Biochemist: The target is the bacterial regulatory protein MunI, or possibly one domain of it: MIKKHANLIRLGNQIRDIRTSKGFSQEGLAAAATLGRTYMGRVERGEQNISIQNLIKIAFVLNVDVGDLIPPLSALENPIQ

The starting nanobody is: QVQLVESGGGLVQAGGSLRLSCAASGSVSSIGYLGWYRQAPGKERELVAAIIIVIDATYYADSVKGRFTISRDNAKNTVYLQMNSLKPEDTAVYYCAAGGAGAMYFYWGQGTQVTVSS

Backbone model:
């Protein structure tokens, strides 16, 4: 297993935290962002390397800047080997 | 710098209707999100309905779909919640929330009590 999944878990956690703070269900966010139900679940669990276009869809539904969905650098692992 | 004032709450019999209003004032030109939340005693605040202005979309919690309608009057900077077929489970303090486009923080109103008697 390679460590690059740790950053996807951290991204997924931040997306989930913002979603829940605004009161959206996972299913409701997926529907509003025109994303698959299973796909949204994989994103929040860090099992999906989300495309930037799909991240932008999430940001529009949650009414946040795209950068707000991304953890600060200090919370990420350096993926450069 | 947005102030929100809710009105329209009260006591109503089950099956009845109420219309909540939320008047926004202050720096209202950049609002990107309008929402109605509710909090029953001993429970966490929950999202009831929202307007996501930038994508012109509405969101409803499953518990209120088909019974509640969120709307707004852009000329008056007012958001409404039409609540039909009210149930005792809808009893809560209802809060209006507004967020600037792309802003993480909400402005909140003081709340208006809705009580649905059986």
């Amino acid at each position: 297993m390679i460590k690059k999944h740790a950053n996807l878990i951290r991204l997924g956690n931040q997306i989930r935290d913002i979603r829940t703070s605004k009161g959206f269900s996972q299913e409701g966010l997926a529907a509003a962002a025109t994303l698959g139900r299973t796909y949204m679940g994989r994103v929040e669990r860090g099992e999906q390397n989300i495309s930037i276009q799909n991240l932008i869809k999430i940001a529009f539904v949650l009414n946040v800047d795209v950068g707000d969905l991304i953890p600060p650098l200090s919370a990420l692992e350096n993926p450069i080997q | 710098q947005v102030q929100l004032v809710e009105s329209g709450g009260g006591l109503v019999q089950a099956g009845g209707s109420l219309r909540l209003s939320c008047a926004a004032s202050g720096s209202v030109s950049s609002i990107g999100y309008l929402g109605w939340y509710r909090q029953a005693p001993g429970k966490e605040r929950e999202l009831v309905a929202a307007i996501i202005i930038v994508i012109d979309a509405t969101y409803y919690a499953d518990s209120v779909k088909g019974r509640f309608t969120i709307s707004r009057d852009n000329a008056k900077n007012t958001v409404y919640l039409q609540m039909n077929s009210l149930k005792p489970e809808d009893t809560a303090v209802y809060y209006c929330a507004a967020g600037g486009a792309g802003a993480m923080y909400f402005y909140w109103g003081q709340g208006t009590q809705v009580t649905v008697s059986s």

How does it sit?

Structural biologist: All structures and binding outcomes here are computed predictions, not measurements. The binder's Tyr33, Leu47, Ile52 and Tyr59 gather around target Phe24, while its Val54 and Ile55 meet the helix carrying target Phe60 and Val61. In CDR3, the backbones of Gly100 and Gly102 hydrogen-bond to target Asn63, and Met104 rests against target Ile18, Val64 and Asp68. Binder Tyr37 and Phe106 engage target Lys22.

Biochemist: What does changing the binder's alanine 101 to valine do?

Structural biologist: Computed binding goes up sharply, making this the current lead. Either residue at this CDR3 position only grazes target Asn63, but binder Ala103 gains a backbone hydrogen bond to target Lys22. Branched valine may help indirectly by restricting the loop's shape.

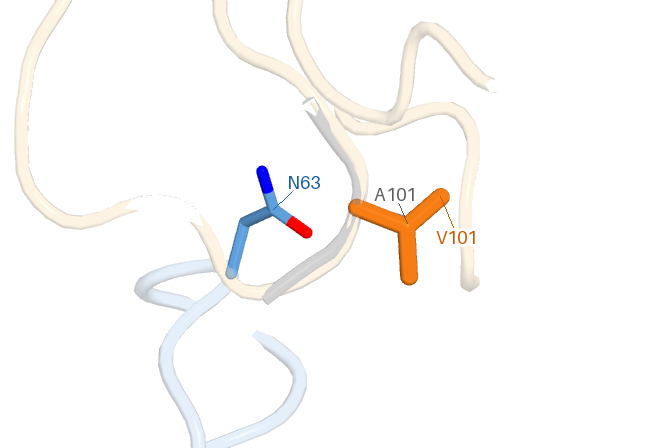
Alanine 101 to valine near target Asn63, with the old side chain gray, the new one orange and the target blue. Here and below, any dashes link polar atoms that lie close in one sampled model; the discussion ignores those that don't recur across predictions.

Biochemist: What about tyrosine 33 to phenylalanine, alanine 57 to leucine and alanine 103 to serine?

Structural biologist: That is a better predicted binder, and all three carry forward. In CDR2, Leu57 reaches target Ala32, where alanine had no lasting contact. In CDR1, Phe33 still lies against target Phe24 and Asn63, and Ser103 keeps the backbone bond to target Lys22. The added hydrophobic contact is a plausible cause, though it isn't isolated.

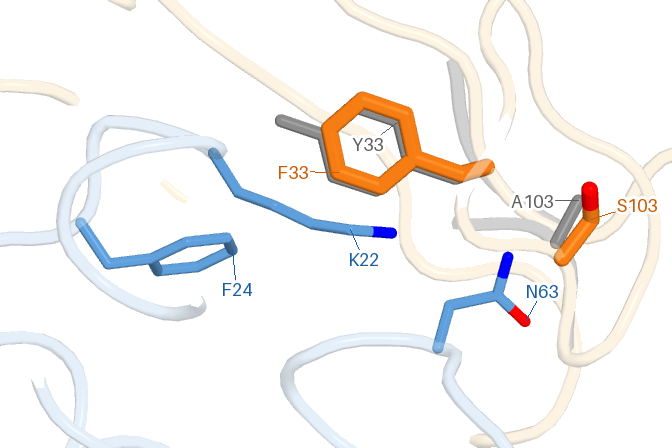
Tyrosine 33 to phenylalanine and alanine 103 to serine, with target Lys22, Phe24 and Asn63.

Biochemist: And glycine 32 to alanine, isoleucine 52 to valine, isoleucine 55 to threonine and glycine 100 to alanine?

Structural biologist: Predicted binding is greatly reduced, with no reliable placement of the nanobody. In the current lead, the two isoleucines cover target Phe24, Phe60 and Val61. Smaller or more polar side chains may cover that greasy surface poorly, but the glycine substitutions could also matter.

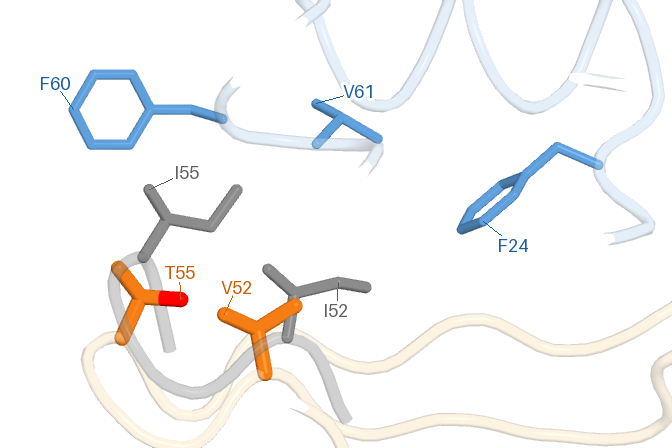
Isoleucine 52 to valine and isoleucine 55 to threonine, overlaid on the earlier pose beside target Phe24, Phe60 and Val61.

Biochemist: How does glycine 99 to asparagine fare?

Structural biologist: Predicted binding is essentially unchanged, so it isn't kept. This CDR3 glycine only brushes target Asn63, whereas asparagine hydrogen-bonds to target Lys22. Meanwhile, binder Ile52 loses target Phe24 and binder Tyr59 loses a hydrogen bond to target Ser25, perhaps offsetting the gain.

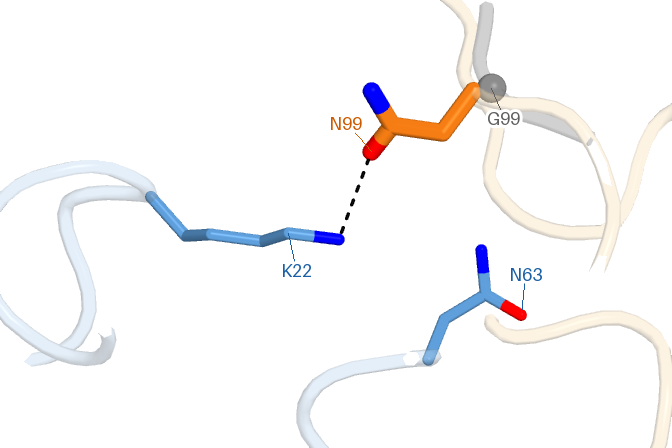
Glycine 99 to asparagine, with target Lys22 and Asn63.

Biochemist: What of phenylalanine 33 to tyrosine, glycine 100 to tyrosine and methionine 104 to leucine?

Structural biologist: Predicted affinity is about the same, and the current lead stays. Tyr33 keeps the ring's contacts, Tyr100 still bonds to target Asn63 through its backbone, and Leu104 takes methionine's place against target Ile18, Val64 and Asp68. That patch seems to accept either aliphatic chain.

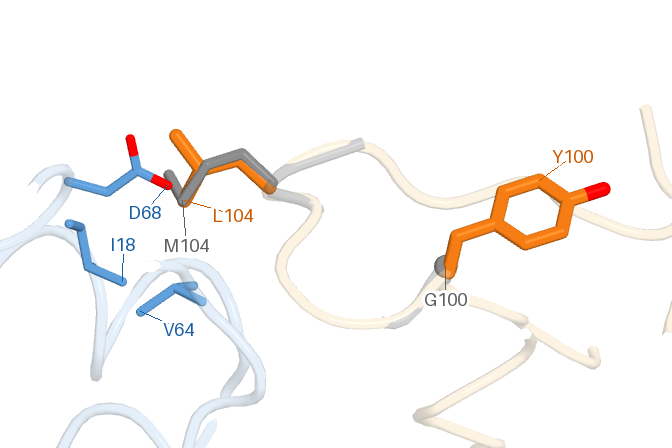
Methionine 104 to leucine and glycine 100 to tyrosine, with target Ile18, Val64 and Asp68.

Biochemist: This round has tyrosine 59 to arginine, glycine 99 to alanine, valine 101 to proline and serine 103 to glycine.

Structural biologist: Computed binding goes down steeply, and the complex becomes uncertain. In CDR2, Tyr59 normally lies against target Phe24 and Gly28 and hydrogen-bonds to Ser25. Arginine may be a poor stand-in for that ring, or the other substitutions may reshape CDR3.

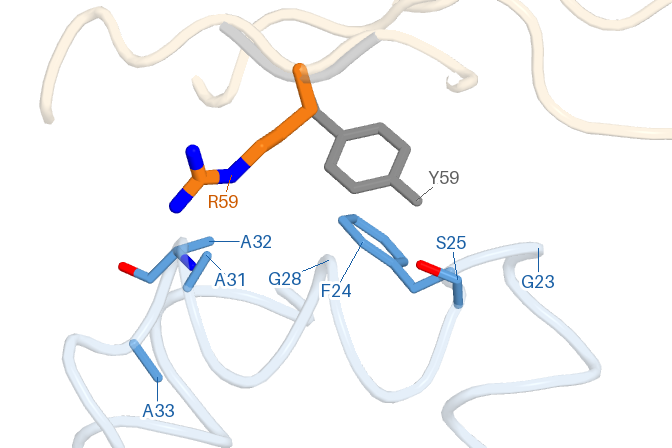
Tyrosine 59 to arginine, overlaid on the earlier pose near target Phe24, Ser25 and Gly28.

Biochemist: And phenylalanine 33 to tyrosine, isoleucine 52 to proline and glycine 100 to serine?

Structural biologist: It is a far poorer predicted binder, without a dependable pose. Tyr33 and a larger residue at 100 are tolerated elsewhere, so suspicion falls on proline. It replaces a side chain touching target Phe24 and, lacking a backbone NH, could distort CDR2.

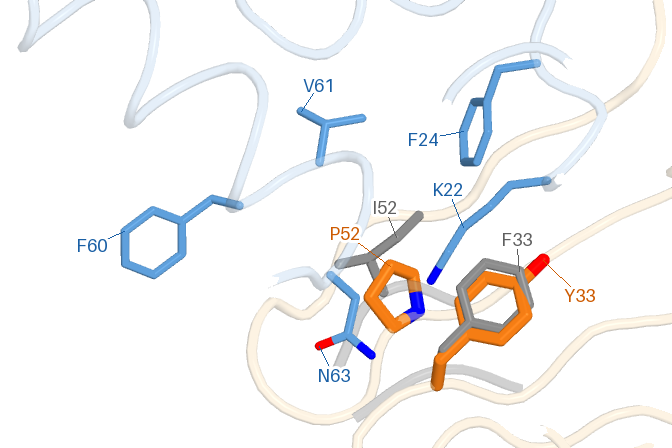
Phenylalanine 33 to tyrosine and isoleucine 52 to proline, overlaid on the earlier pose near target Phe24, Val61 and Asn63.

Biochemist: What happens with valine 101 to asparagine, glycine 102 to methionine, serine 103 to aspartate and methionine 104 to arginine?

Structural biologist: Predicted affinity is lower. Met102 adds packing against target Phe60 and Val64, but Arg104 only skims the patch that methionine covers, plausibly because its charge suits target Ile18 and Val64 badly. The backbone bond from 103 also moves from target Lys22 to Asn63, and binder Ile52 leaves target Phe24.

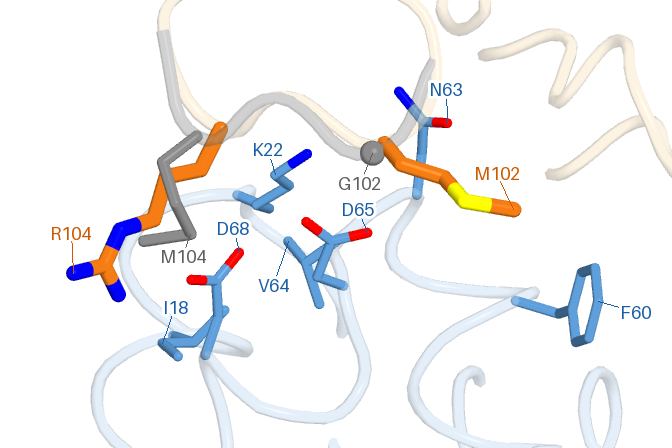
Glycine 102 to methionine and methionine 104 to arginine, with target Ile18, Phe60, Val64 and Asp68.

Biochemist: How about valine 54 to methionine, valine 101 to leucine, serine 103 to tyrosine and methionine 104 to tyrosine?

Structural biologist: Predicted binding is reduced. Met54 and Leu101 keep their predecessors' contacts, but Tyr103 loses the backbone bond to target Lys22. Tyr104 retains target Ile18 and hydrogen-bonds to Ser21 and Lys22, while giving up Val64 and Asp68. The polar bonds may not repay the lost packing.

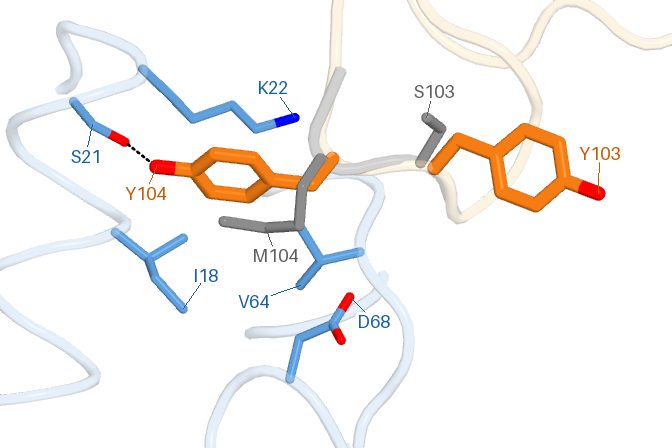
Methionine 104 to tyrosine and serine 103 to tyrosine, with target Ile18, Ser21, Lys22, Val64 and Asp68.

Biochemist: And glycine 99 to tyrosine alone?

Structural biologist: Computed binding goes down drastically, leaving no trustworthy pose. Glycine here sits near target Asn63 and asparagine is tolerated, so I infer that there is too little room for an aromatic ring.

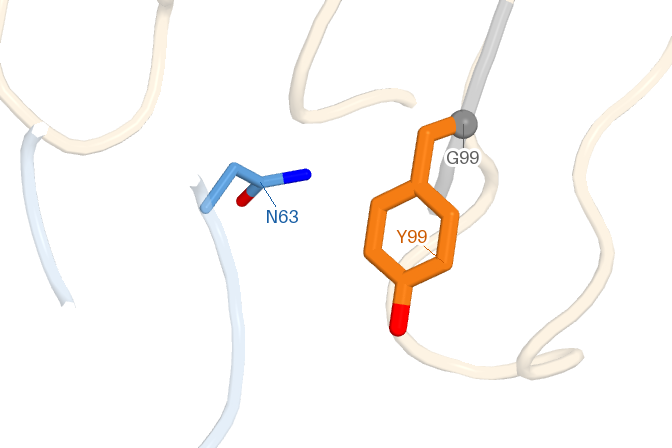
Glycine 99 to tyrosine, overlaid on the earlier pose beside target Asn63.

Biochemist: Next come isoleucine 55 to tyrosine, glycine 99 to arginine, glycine 102 to arginine and serine 103 to glutamate.

Structural biologist: Predicted affinity is much lower, and the new contacts can't be established. Tyrosine may fit target Phe60 and Val61 less well than isoleucine, while long charged side chains could crowd CDR3 where its backbone bonds to target Asn63 and Lys22.

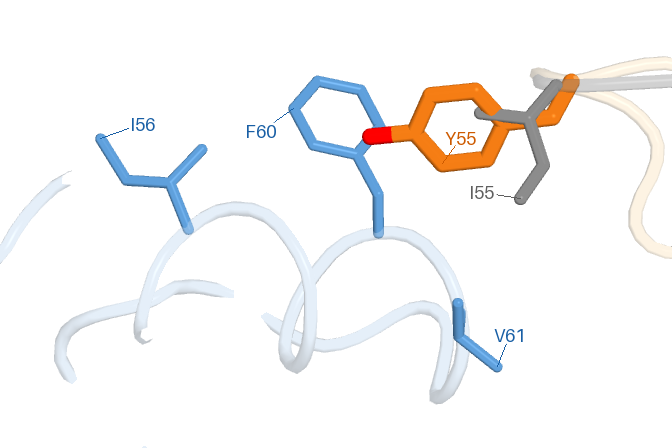
Isoleucine 55 to tyrosine, overlaid on the earlier pose near target Ile56, Phe60 and Val61.

Biochemist: What about isoleucine 52 to tryptophan, leucine 57 to methionine and glycine 102 to serine?

Structural biologist: That gives a much poorer predicted binder. Trp52 meets target Phe24 and Val61, even bonding to the latter's backbone, and Ser102 trades the bond with target Asn63 for one with Asp65. But Met57 hardly reaches target Ala32, and binder Leu47, Val54 and Ile55 lose target Gly23, Phe60 and Val61, respectively. Despite some new contacts, the bulky indole may push its neighbors out of place.

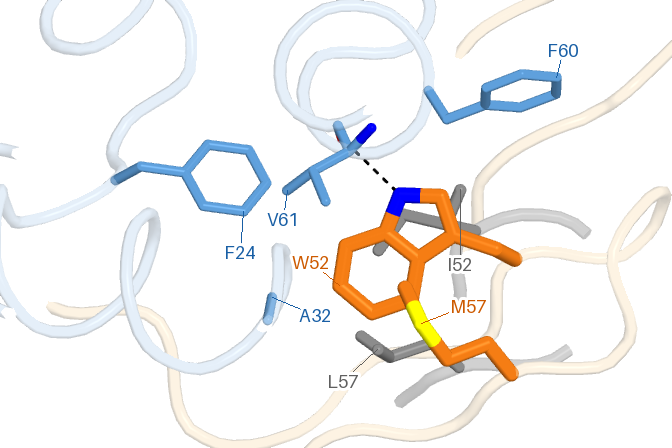
Isoleucine 52 to tryptophan and leucine 57 to methionine, with target Phe24, Ala32, Phe60 and Val61.

Biochemist: And phenylalanine 33 to tyrosine, glycine 100 to leucine, valine 101 to arginine and methionine 104 to leucine?

Structural biologist: Computed binding holds roughly level, so the current lead remains. All four positions keep their contacts, although binder Ile52 slips off target Phe24. Arg101 only brushes target Asn63, which may be why its charge is tolerated. Valine is evidently not the only workable choice there.

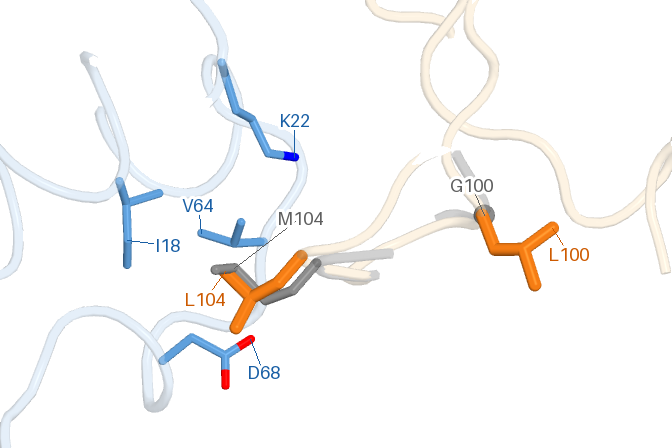
Methionine 104 to leucine and glycine 100 to leucine, with target Ile18, Lys22, Val64 and Asp68.

Biochemist: This round combines glycine 32 to serine, isoleucine 55 to tyrosine, glycine 102 to glutamine and serine 103 to proline.

Structural biologist: Predicted binding is severely reduced, and no convincing arrangement emerges. The substitutions replace the isoleucine against target Phe60 and Val61 and may constrain the backbone that bonds to target Asn63 and Lys22. Their effects can't be separated.

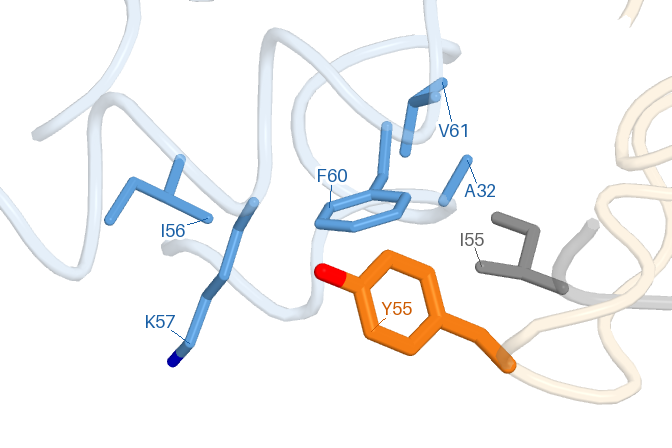
Isoleucine 55 to tyrosine, with target Ala32, Ile56, Lys57, Phe60 and Val61.

Biochemist: What does glycine 100 to phenylalanine do alone?

Structural biologist: Predicted affinity scarcely moves, and it isn't adopted. The backbone bond to target Asn63 survives, while binder Ile52 loses target Phe24. The ring gains no contact, suggesting this position works through its main chain.

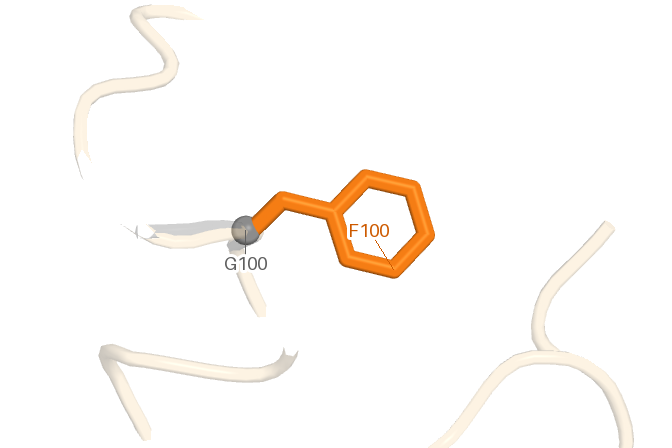
Glycine 100 to phenylalanine, with no target residue close enough to draw.

Biochemist: And serine 30 to arginine, valine 54 to threonine, glycine 99 to asparagine and glycine 100 to phenylalanine?

Structural biologist: Predicted binding is improved, and this becomes the current lead. Asn99 hydrogen-bonds to target Lys22 as Ser103 loses its own bond there, and Phe100 keeps the backbone bond to target Asn63. Thr54 only grazes target Phe60, Ile52 leaves target Phe24, and position 30 in CDR1 has no stable contact before or after. Asn99 and Phe100 are each neutral alone, and the contacts don't explain the gain.

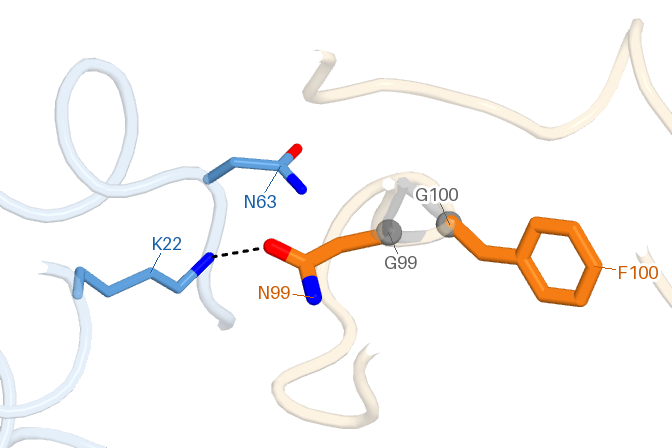
Glycine 99 to asparagine and glycine 100 to phenylalanine, with target Lys22 and Asn63.

Biochemist: What of isoleucine 55 to valine, leucine 57 to proline, glycine 102 to asparagine and serine 103 to asparagine?

Structural biologist: Computed binding goes down a long way, with no credible pose, so none is kept. Valine and proline may weaken CDR2's packing against target Phe60, Val61 and Ala32, and replacing Gly102 could disturb its backbone bond to target Asn63.

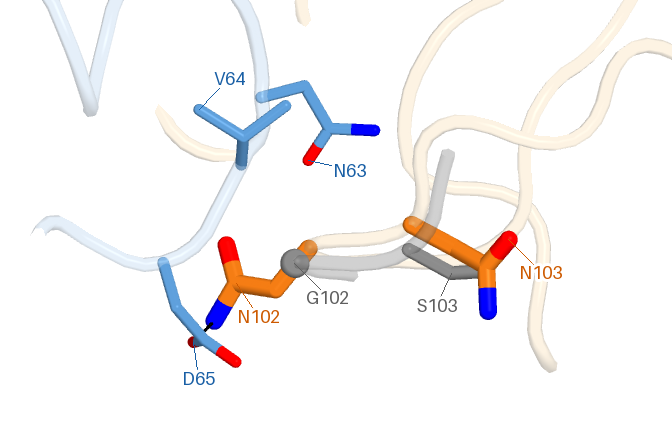
Glycine 102 to asparagine and serine 103 to asparagine, with target Asn63, Val64 and Asp65.

Biochemist: Which design is best overall?

Structural biologist: The one carrying Arg30, Phe33, Thr54, Leu57, Asn99, Phe100, Val101 and Ser103. It is a far better predicted binder than the start, with a confidently modelled interface: QVQLVESGGGLVQAGGSLRLSCAASGSVSRIGFLGWYRQAPGKERELVAAIIITIDLTYYADSVKGRFTISRDNAKNTVYLQMNSLKPEDTAVYYCAANFVGSMYFYWGQGTQVTVSS

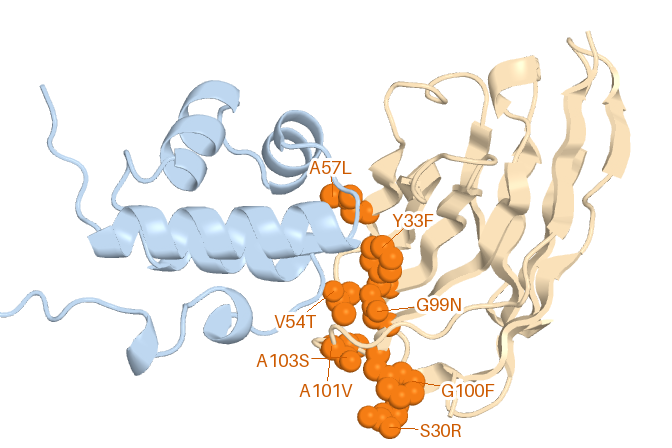
The final complex, with the target pale blue, the binder pale orange and side chains that differ from the start as orange spheres.

Biochemist: So what does this target want from a binder?

Structural biologist: The predictions favor hydrophobic cover for target Phe24, from an aromatic at binder position 33 plus Leu47 and Tyr59. They favor binder Ile55 against target Phe60 and Val61, Leu57 against target Ala32, and methionine or leucine at 104 against target Ile18 and Val64. Target Lys22 is met by binder Tyr37, Asn99 and Phe106. Target Asn63 takes backbone bonds from position 100, which accepts large side chains, and from Gly102. Valine is preferred over alanine at 101.

They disfavor tyrosine at 99. Designs that replace binder Ile52, Ile55, Tyr59 or Gly102, introduce loop prolines, or put arginine or tyrosine at 104 are also poorer predicted binders, though those warnings come only from combined substitutions.